Substitutions in a minibinder against a DUF4183 domain-containing protein

The target was a DUF4183 domain-containing protein from Bacillales.

Target sequence: MKPIQTQAAISVPPTGCPLIFPGISDDVKPLNVLKAQTYTYFTLADENKRLYTDDDELKAYGKLGILDPQCVSYYNLYINGILQPESIYQVKKGCLWLRSKDLPLKGTVISLQFILIYF

Starting minibinder: SLDDRFLKVLEDMMFAEDPAEYFDEFIDIMLQANKKQRKKYAKSINLASAALDLIDRAAESGRPLSEGEREQIRQVILAIRKKVLGAN

The two are predicted to dock like this:
């Protein structure tokens, strides 16, 4: 009989979760993984622009705008694909403020990724 | 009015040492604003911050604002006020 859960775990993982490592052998039992969703707000930088709002969202890629950071697990800002430290920006529902002295060039892609972890 | 509250906060921000400290107050105003108001407030904030960035670059040493710089700030505030209140 194959155990659903092996080892001396002190917690009971959620049942029915899919395996996250396809091709894992019978000798390695899968870990339970919490479900997560992502939503990414995309916009383009403009010259000398610090405040980005829901109206700035590239509608080809999404409609939800800038989510309330108190209603998500965490978020990341990417400018030109590069992860930004949290000290150089602020997020509130519907608004992104860039604090850095060096602002992105006009047309640079700005991506604000929200992660929602369910448990 | 919400316009009057916005313009007061904007003026305070433009003379403040750290404009970013006013972000939470602007968000509170934006949450109460209708779609038209949010657009004009966002444009106004971006005009104000761009002007401050230009003035701040000239005064990056952290010294007090010169009277010339203060006058430039007053002119930006006046222009924004006219746009927000409908050019009266």
């Amino acid at each position: 009989m194959k155990p659903i859960q092996t080892q001396a775990a002190i917690s009971v993982p959620p049942t029915g979760c899919p395996l996250i490592f396809p091709g894992i052998s019978d000798d390695v039992k899968p870990l339970n993984v919490l479900k997560a969703q992502t939503y990414t707000y995309f916009t383009l930088a403009d010259e000398n622009k610090r405040l980005y709002t829901d109206d700035d969202e590239l509608k080809a890629y999404g409609k939800l705008g800038i989510l309330d950071p108190q209603c998500v697990s965490y978020y990341n800002l990417y400018i030109n694909g590069i992860l930004q430290p949290e000290s150089i920006y602020q997020v509130k529902k519907g608004c992104l403020w860039l604090r850095s002295k060096d602002l992105p060039l006009k047309g640079t892609v700005i991506s604000l990724q929200f992660i929602l972890i369910y448990f | 009015s919400l316009d009057d509250r916005f313009l007061k906060v904007l003026e305070d921000m433009m003379f403040a040492e750290d404009p970013a400290e006013y972000f939470d107050e602007f968000i509170d105003i934006m949450l109460q604003a209708n779609k038209k108001q949010r657009k004009k407030y966002a444009k106004s904030i971006n005009l104000a911050s761009a002007a401050l960035d230009l003035i701040d670059r000239a005064a990056e040493s952290g010294r007090p604002l010169s009277e010339g710089e203060r006058e430039q700030i007053r002119q930006v505030i006046l222009a924004i006020r006219k746009k927000v209140l409908g050019a009266n």

All structures and outcomes here were computed rather than measured, so every statement about binding is a prediction.

Round 1. D24E/M30L/I45M was applied to the starting design, the first parent sequence. Binder Asp24 had formed a salt bridge with target Lys92, Met30 had grazed target Thr53 and Cys95, and Ile45 had rested against target Leu51 and Trp97. The calculation strongly disfavored the variant, which had no reliable docking position. Although charge and hydrophobicity were conserved, the altered shapes may have fitted poorly.

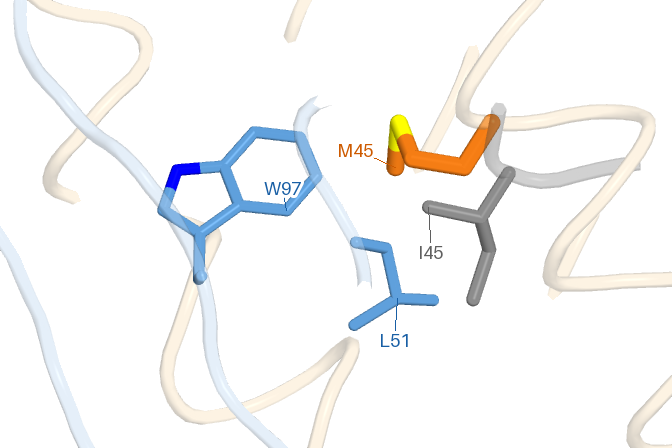
I45M beside target Leu51 and Trp97, with the old side chain in gray, the new one in orange and target residues in blue. Only one of the repeated predictions is pictured each time, with dashes for its possible hydrogen bonds; some don't hold up in repeat predictions, and the text doesn't count them.

Round 2. F23M/I45E/A50G replaced binder Phe23, which lay against target Gln90, Lys92, Cys95 and Trp97, together with Ile45 and Ala50, the last only brushing target Asn48. This combination was heavily disfavored, and its placement was uncertain. Losing an aromatic ring, putting a charge against a hydrophobic patch and loosening a helix with glycine could each have contributed.

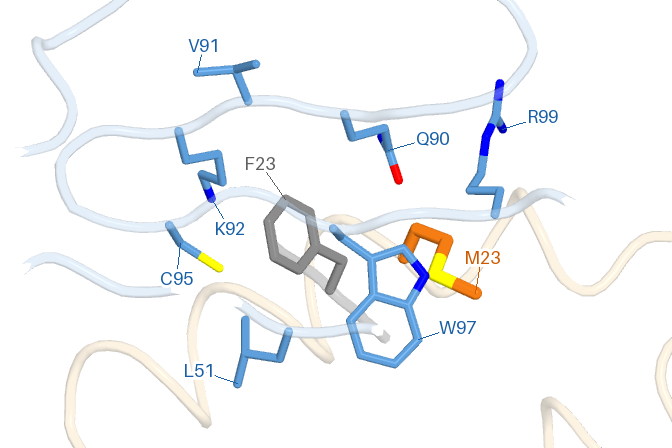
F23M among target Leu51, Gln90, Lys92, Cys95 and Trp97.

Round 3. I45R/A50G again changed the binder's contact with target Leu51 and Trp97 and its faint touch on target Asn48. It too was strongly disfavored, with no dependable pose. The patch may suit neither charge at binder position 45, but both charged variants also carried Gly50, which confounded the comparison.

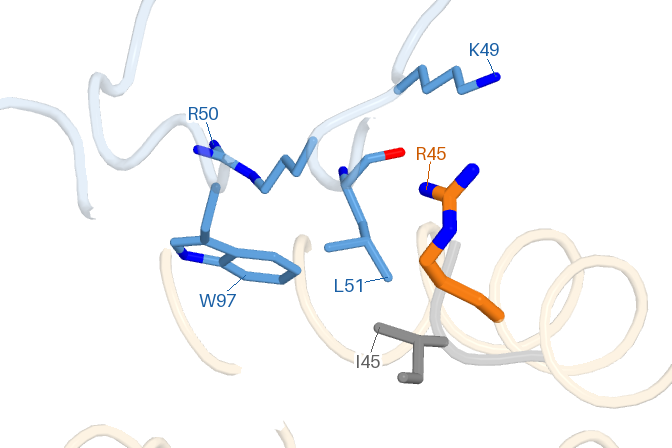
I45R overlaid on the parent's pose, near target Arg50, Leu51 and Trp97.

Round 4. In K39L/N46K, binder Lys39 had leaned on target Asp55, while Asn46 had packed against target Lys49 and Leu51 and hydrogen-bonded to the backbone of Arg50 and Leu51. The calculation came down heavily against the pair and could not place the binder with confidence. Asparagine's amide can both donate and accept hydrogen bonds, whereas lysine only donates and would bring positive charge near an already basic loop.

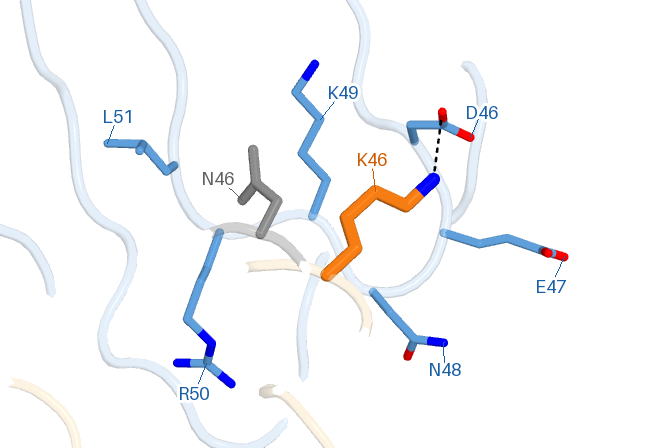
N46K near target Lys49, Arg50 and Leu51.

Round 5. K35H/N46A/D53N altered binder Lys35, which had no lasting target contact, the backbone-binding Asn46, and Asp53, the salt-bridge partner of target Arg50. The result was strongly disfavored and lacked a trustworthy pose. Alanine's side chain cannot hydrogen-bond and asparagine has no charge, so neighboring polar anchors were probably lost together.

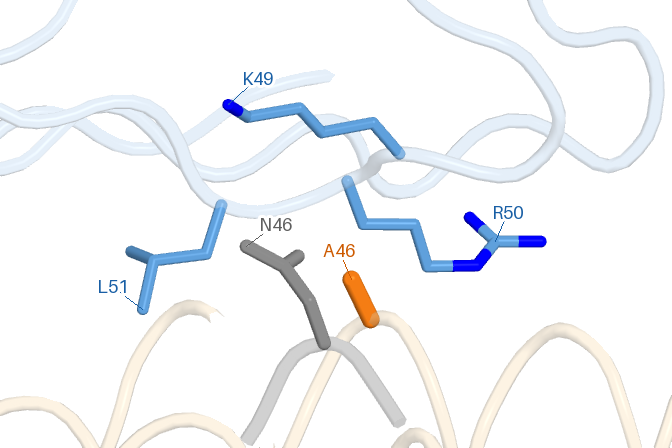
N46A beside target Lys49, Arg50 and Leu51.

Round 6. I45F/E60D changed binder Ile45, on target Leu51 and Trp97, and Glu60, which scarcely reached target Lys101. The calculation favored this variant, and it became the parent sequence. Phe45 kept the hydrophobic contacts, and Asp60 formed a salt bridge with Lys101. Binder Met13 now met Trp97, while binder Phe23 and Phe26 met Leu51. The larger ring may have consolidated a hydrophobic cluster spanning three binder helices, though neither substitution was tested alone.

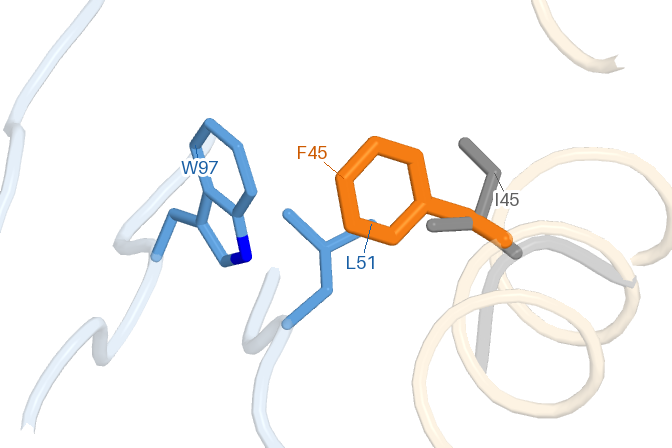
I45F with target Leu51 and Trp97.

Round 7. N46Q/R70K lengthened binder Asn46, still bonded to the backbone of target Arg50 and Leu51, and swapped binder Arg70, which made no steady contact. Against the new parent it was sharply disfavored, and no convincing pose emerged. Because the change at position 70 was conservative and outside the contacts, glutamine was the likelier cause. Its extra methylene could carry the amide past its backbone partners.

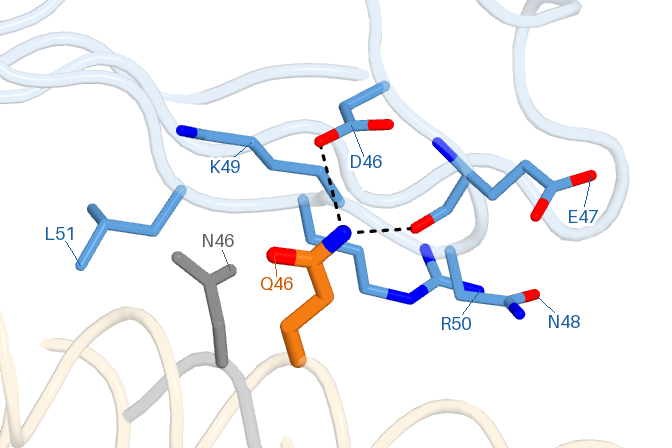
N46Q near target Lys49, Arg50 and Leu51.

Round 8. N46I/D53M put hydrophobic side chains where the binder had held the target's Arg50 and Leu51 backbone and paired with the Arg50 side chain. The variant was strongly disfavored by the calculation, its position unresolved. Neither replacement could supply those polar interactions, and covering backbone groups without offering them partners is generally costly.

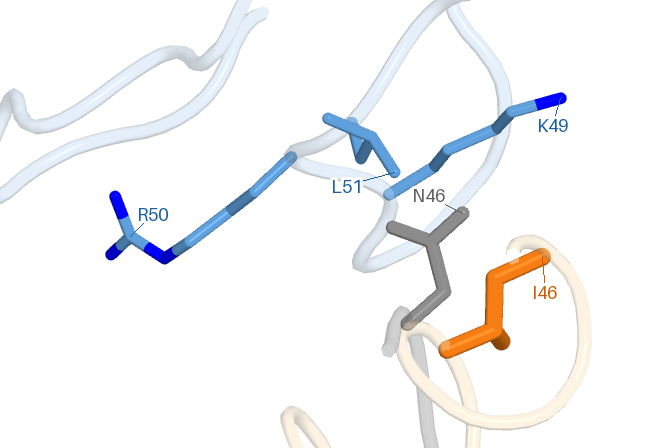
N46I overlaid on the parent's pose, beside target Lys49, Arg50 and Leu51.

Round 9. A20M/F23N changed two residues of binder helix 2. Ala20 had skimmed target Gln90, Trp97 and Arg99, and Phe23 had packed against target Leu51, Gln90, Lys92 and Trp97. The pair was disfavored by a wide margin. Met20 reached Gln90 and Arg99, and Asn23 hydrogen-bonded to Gln90 and touched Trp97, but no longer covered Leu51 or Lys92. Binder Phe26 and Ile27 gained contact with Trp97, while binder Met13 lost it and Asp18 lost a salt bridge to Arg99. The new contacts apparently could not replace a broad aromatic surface.

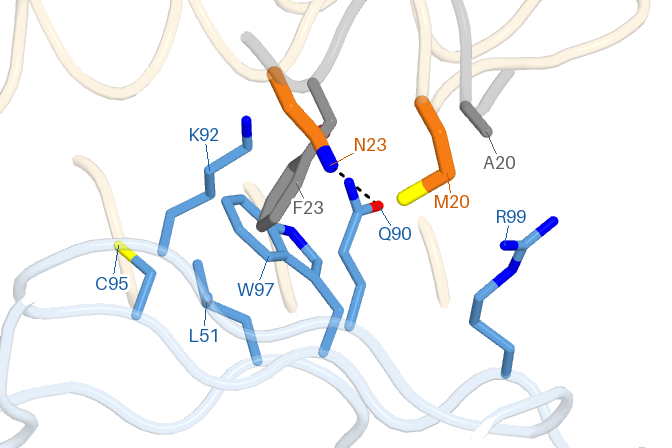
F23N and A20M among target Leu51, Gln90, Lys92, Trp97 and Arg99.

Round 10. L31H/S49M/L52R replaced binder Leu31, which rested on target Lys93, Ser49, by now only grazing target Arg50, and Leu52, which had no stable contact. This set was favored and carried forward as the parent sequence. His31 kept the packing on Lys93 and added a hydrogen bond to its backbone, Met49 packed on target Trp97, and Arg52 found no steady partner. Fuller coverage of the tryptophan and the added bond were both plausible reasons.

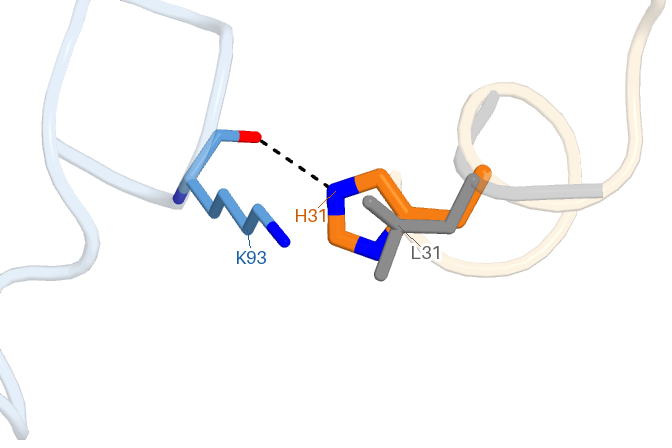
L31H beside target Lys93.

Round 11. M30S/N46R shortened binder Met30, lightly touching target Thr53 and Cys95, and replaced Asn46 at the backbone of target Arg50 and Leu51. The calculation strongly disfavored it and found no secure pose. Arginine probably shared lysine's drawbacks here, being long and positive where a short amide had fitted.

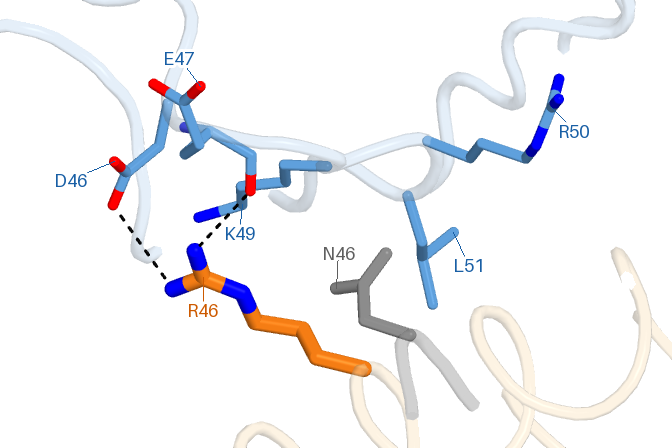
N46R near target Lys49, Arg50 and Leu51.

Round 12. K39P/A42L altered two marginal contacts in binder helix 3, Lys39 with target Asp55 and Ala42 with target Leu51 and Thr53. The variant was disfavored, though not drastically. Pro39 made no steady contact, Leu42 packed on Thr53, and binder Arg38 paired with Asp55. However, binder His31 lost its hydrogen bond and Asn46 its packing on Leu51. A helical proline or the bulkier leucine may have shifted the binder.

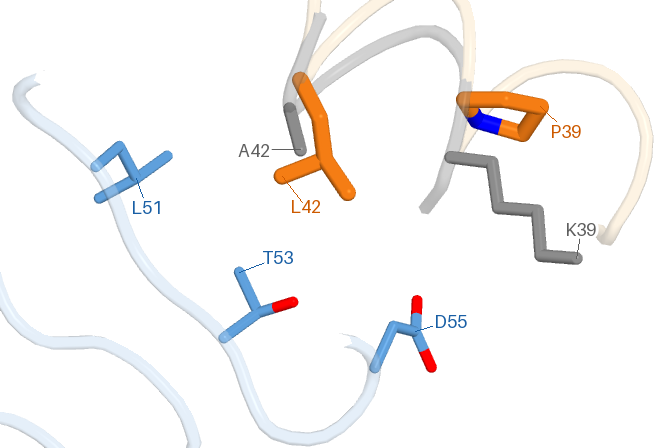
A42L and K39P near target Leu51, Thr53 and Asp55.

Round 13. I27P/N46Q changed binder Ile27, which lay on target Lys92 and Cys95, along with the backbone-binding Asn46. It was heavily disfavored. Pro27 retained only Lys92, and Gln46 touched target Lys49 without the backbone bonds. Binder His31 also lost its hydrogen bond, while binder Arg38 and Met49 gained contacts with target Asp55 and Arg50, respectively. Glutamine's poor fit and proline's distortion of helix 2 could both have mattered.

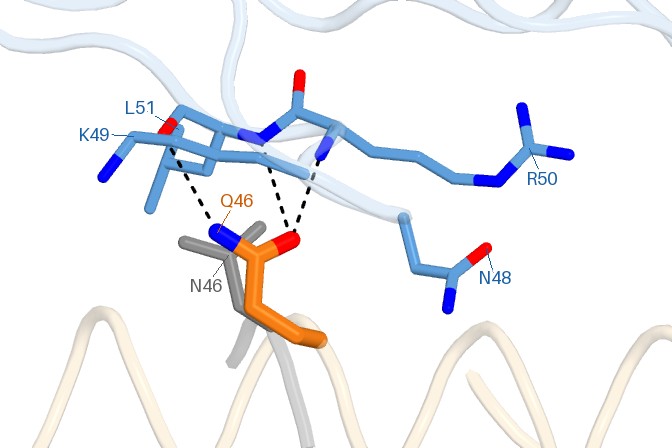
N46Q with target Asn48, Lys49, Arg50 and Leu51.

Round 14. D24N/F26V/N46Q replaced binder Asp24, paired with target Lys92, Phe26, packed on target Leu51, and Asn46, bonded to the nearby target backbone. Once more the calculation was strongly unfavorable. Asn24 and Val26 hardly reached their former partners, although binder Arg38 again paired with target Asp55. Gln46 hydrogen-bonded to the backbone of target Glu47 instead and packed on Asn48 and Lys49, consistent with an amide too long for the original site.

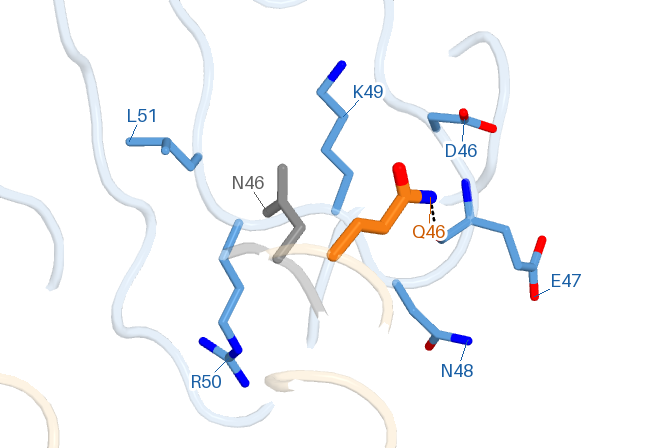
N46Q among target Glu47, Asn48, Lys49, Arg50 and Leu51.

Round 15. F45Y/D60Y changed binder Phe45, on target Leu51 and Trp97, and Asp60, which in this parent only brushed target Lys101. The pair was strongly disfavored. Tyr45 kept Leu51 but lost Trp97, as did binder Met13, and binder Met49 gained contact with target Arg50. Tyr60 remained marginal. The hydroxyl on Tyr45 may have unsettled the hydrophobic cluster, although Tyr60 could not be excluded as a cause.

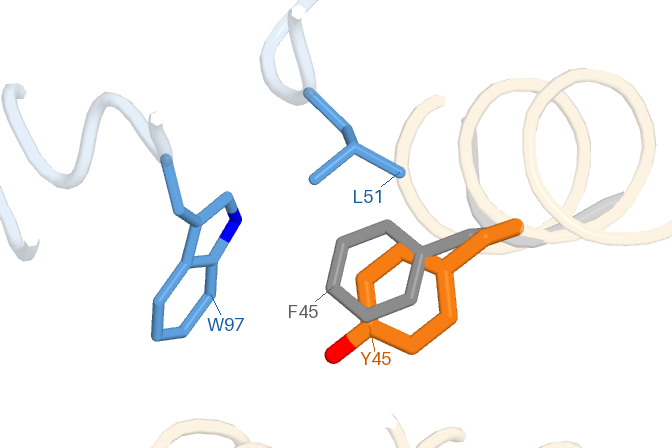
F45Y with target Leu51 and Trp97.

Round 16. D12N/H31N/D56E replaced binder His31, which packed on target Lys93 and bonded to its backbone, and binder Asp12 and Asp56, neither in steady contact. The calculation was essentially indifferent, and the parent sequence was retained. None of the new residues engaged the target consistently. The Lys93 contact therefore seemed dispensable, hinting that Met49 had mattered more than His31 in round 10.

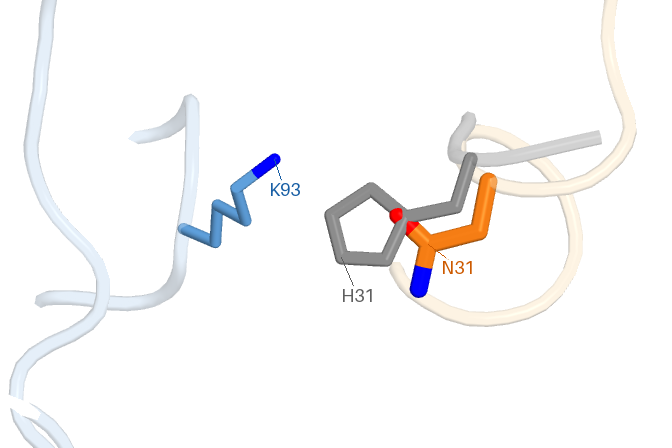
H31N beside target Lys93.

The best design was that of round 10, carrying L31H/I45F/S49M/L52R/E60D. It was favored over the start, and its interface was predicted with confidence.

Final minibinder: SLDDRFLKVLEDMMFAEDPAEYFDEFIDIMHQANKKQRKKYAKSFNLAMAARDLIDRAADSGRPLSEGEREQIRQVILAIRKKVLGAN

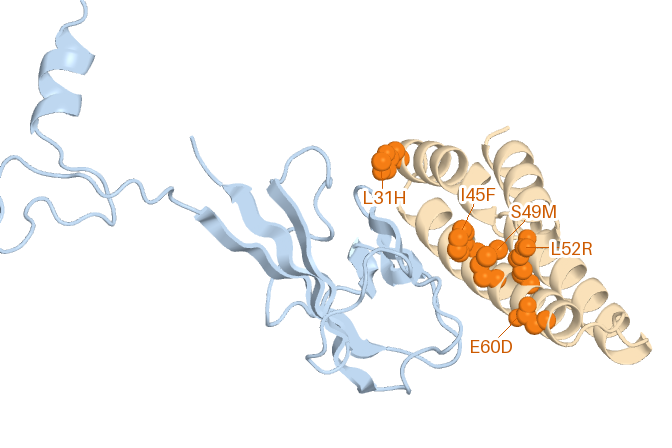
The final complex, with the target in pale blue, the binder in pale orange and side chains differing from the start as orange spheres.

The predictions favored a binder that covered target Leu51 and Trp97 with hydrophobic side chains. Phenylalanines at binder positions 23 and 45 formed the center, supported by Met13, Pro19, Phe26 and Met49, with Ile27 on target Lys92 and Cys95. Beside this cluster they favored the short amide of binder Asn46, bonded to the backbone of target Arg50 and Leu51. Around the rim, binder Asp18, Asp24 and Asp53 paired with target Arg99, Lys92 and Arg50, respectively, while position 31 appeared more tolerant.

Every variant replacing Asn46 or Phe23 was strongly disfavored, as were those with methionine, a charged residue or tyrosine at position 45. Variants that neutralized Asp24 or Asp53, or put proline in an interface helix, also fared poorly. Since substitutions always came in groups, these patterns remain inferences, best supported at positions 45 and 46.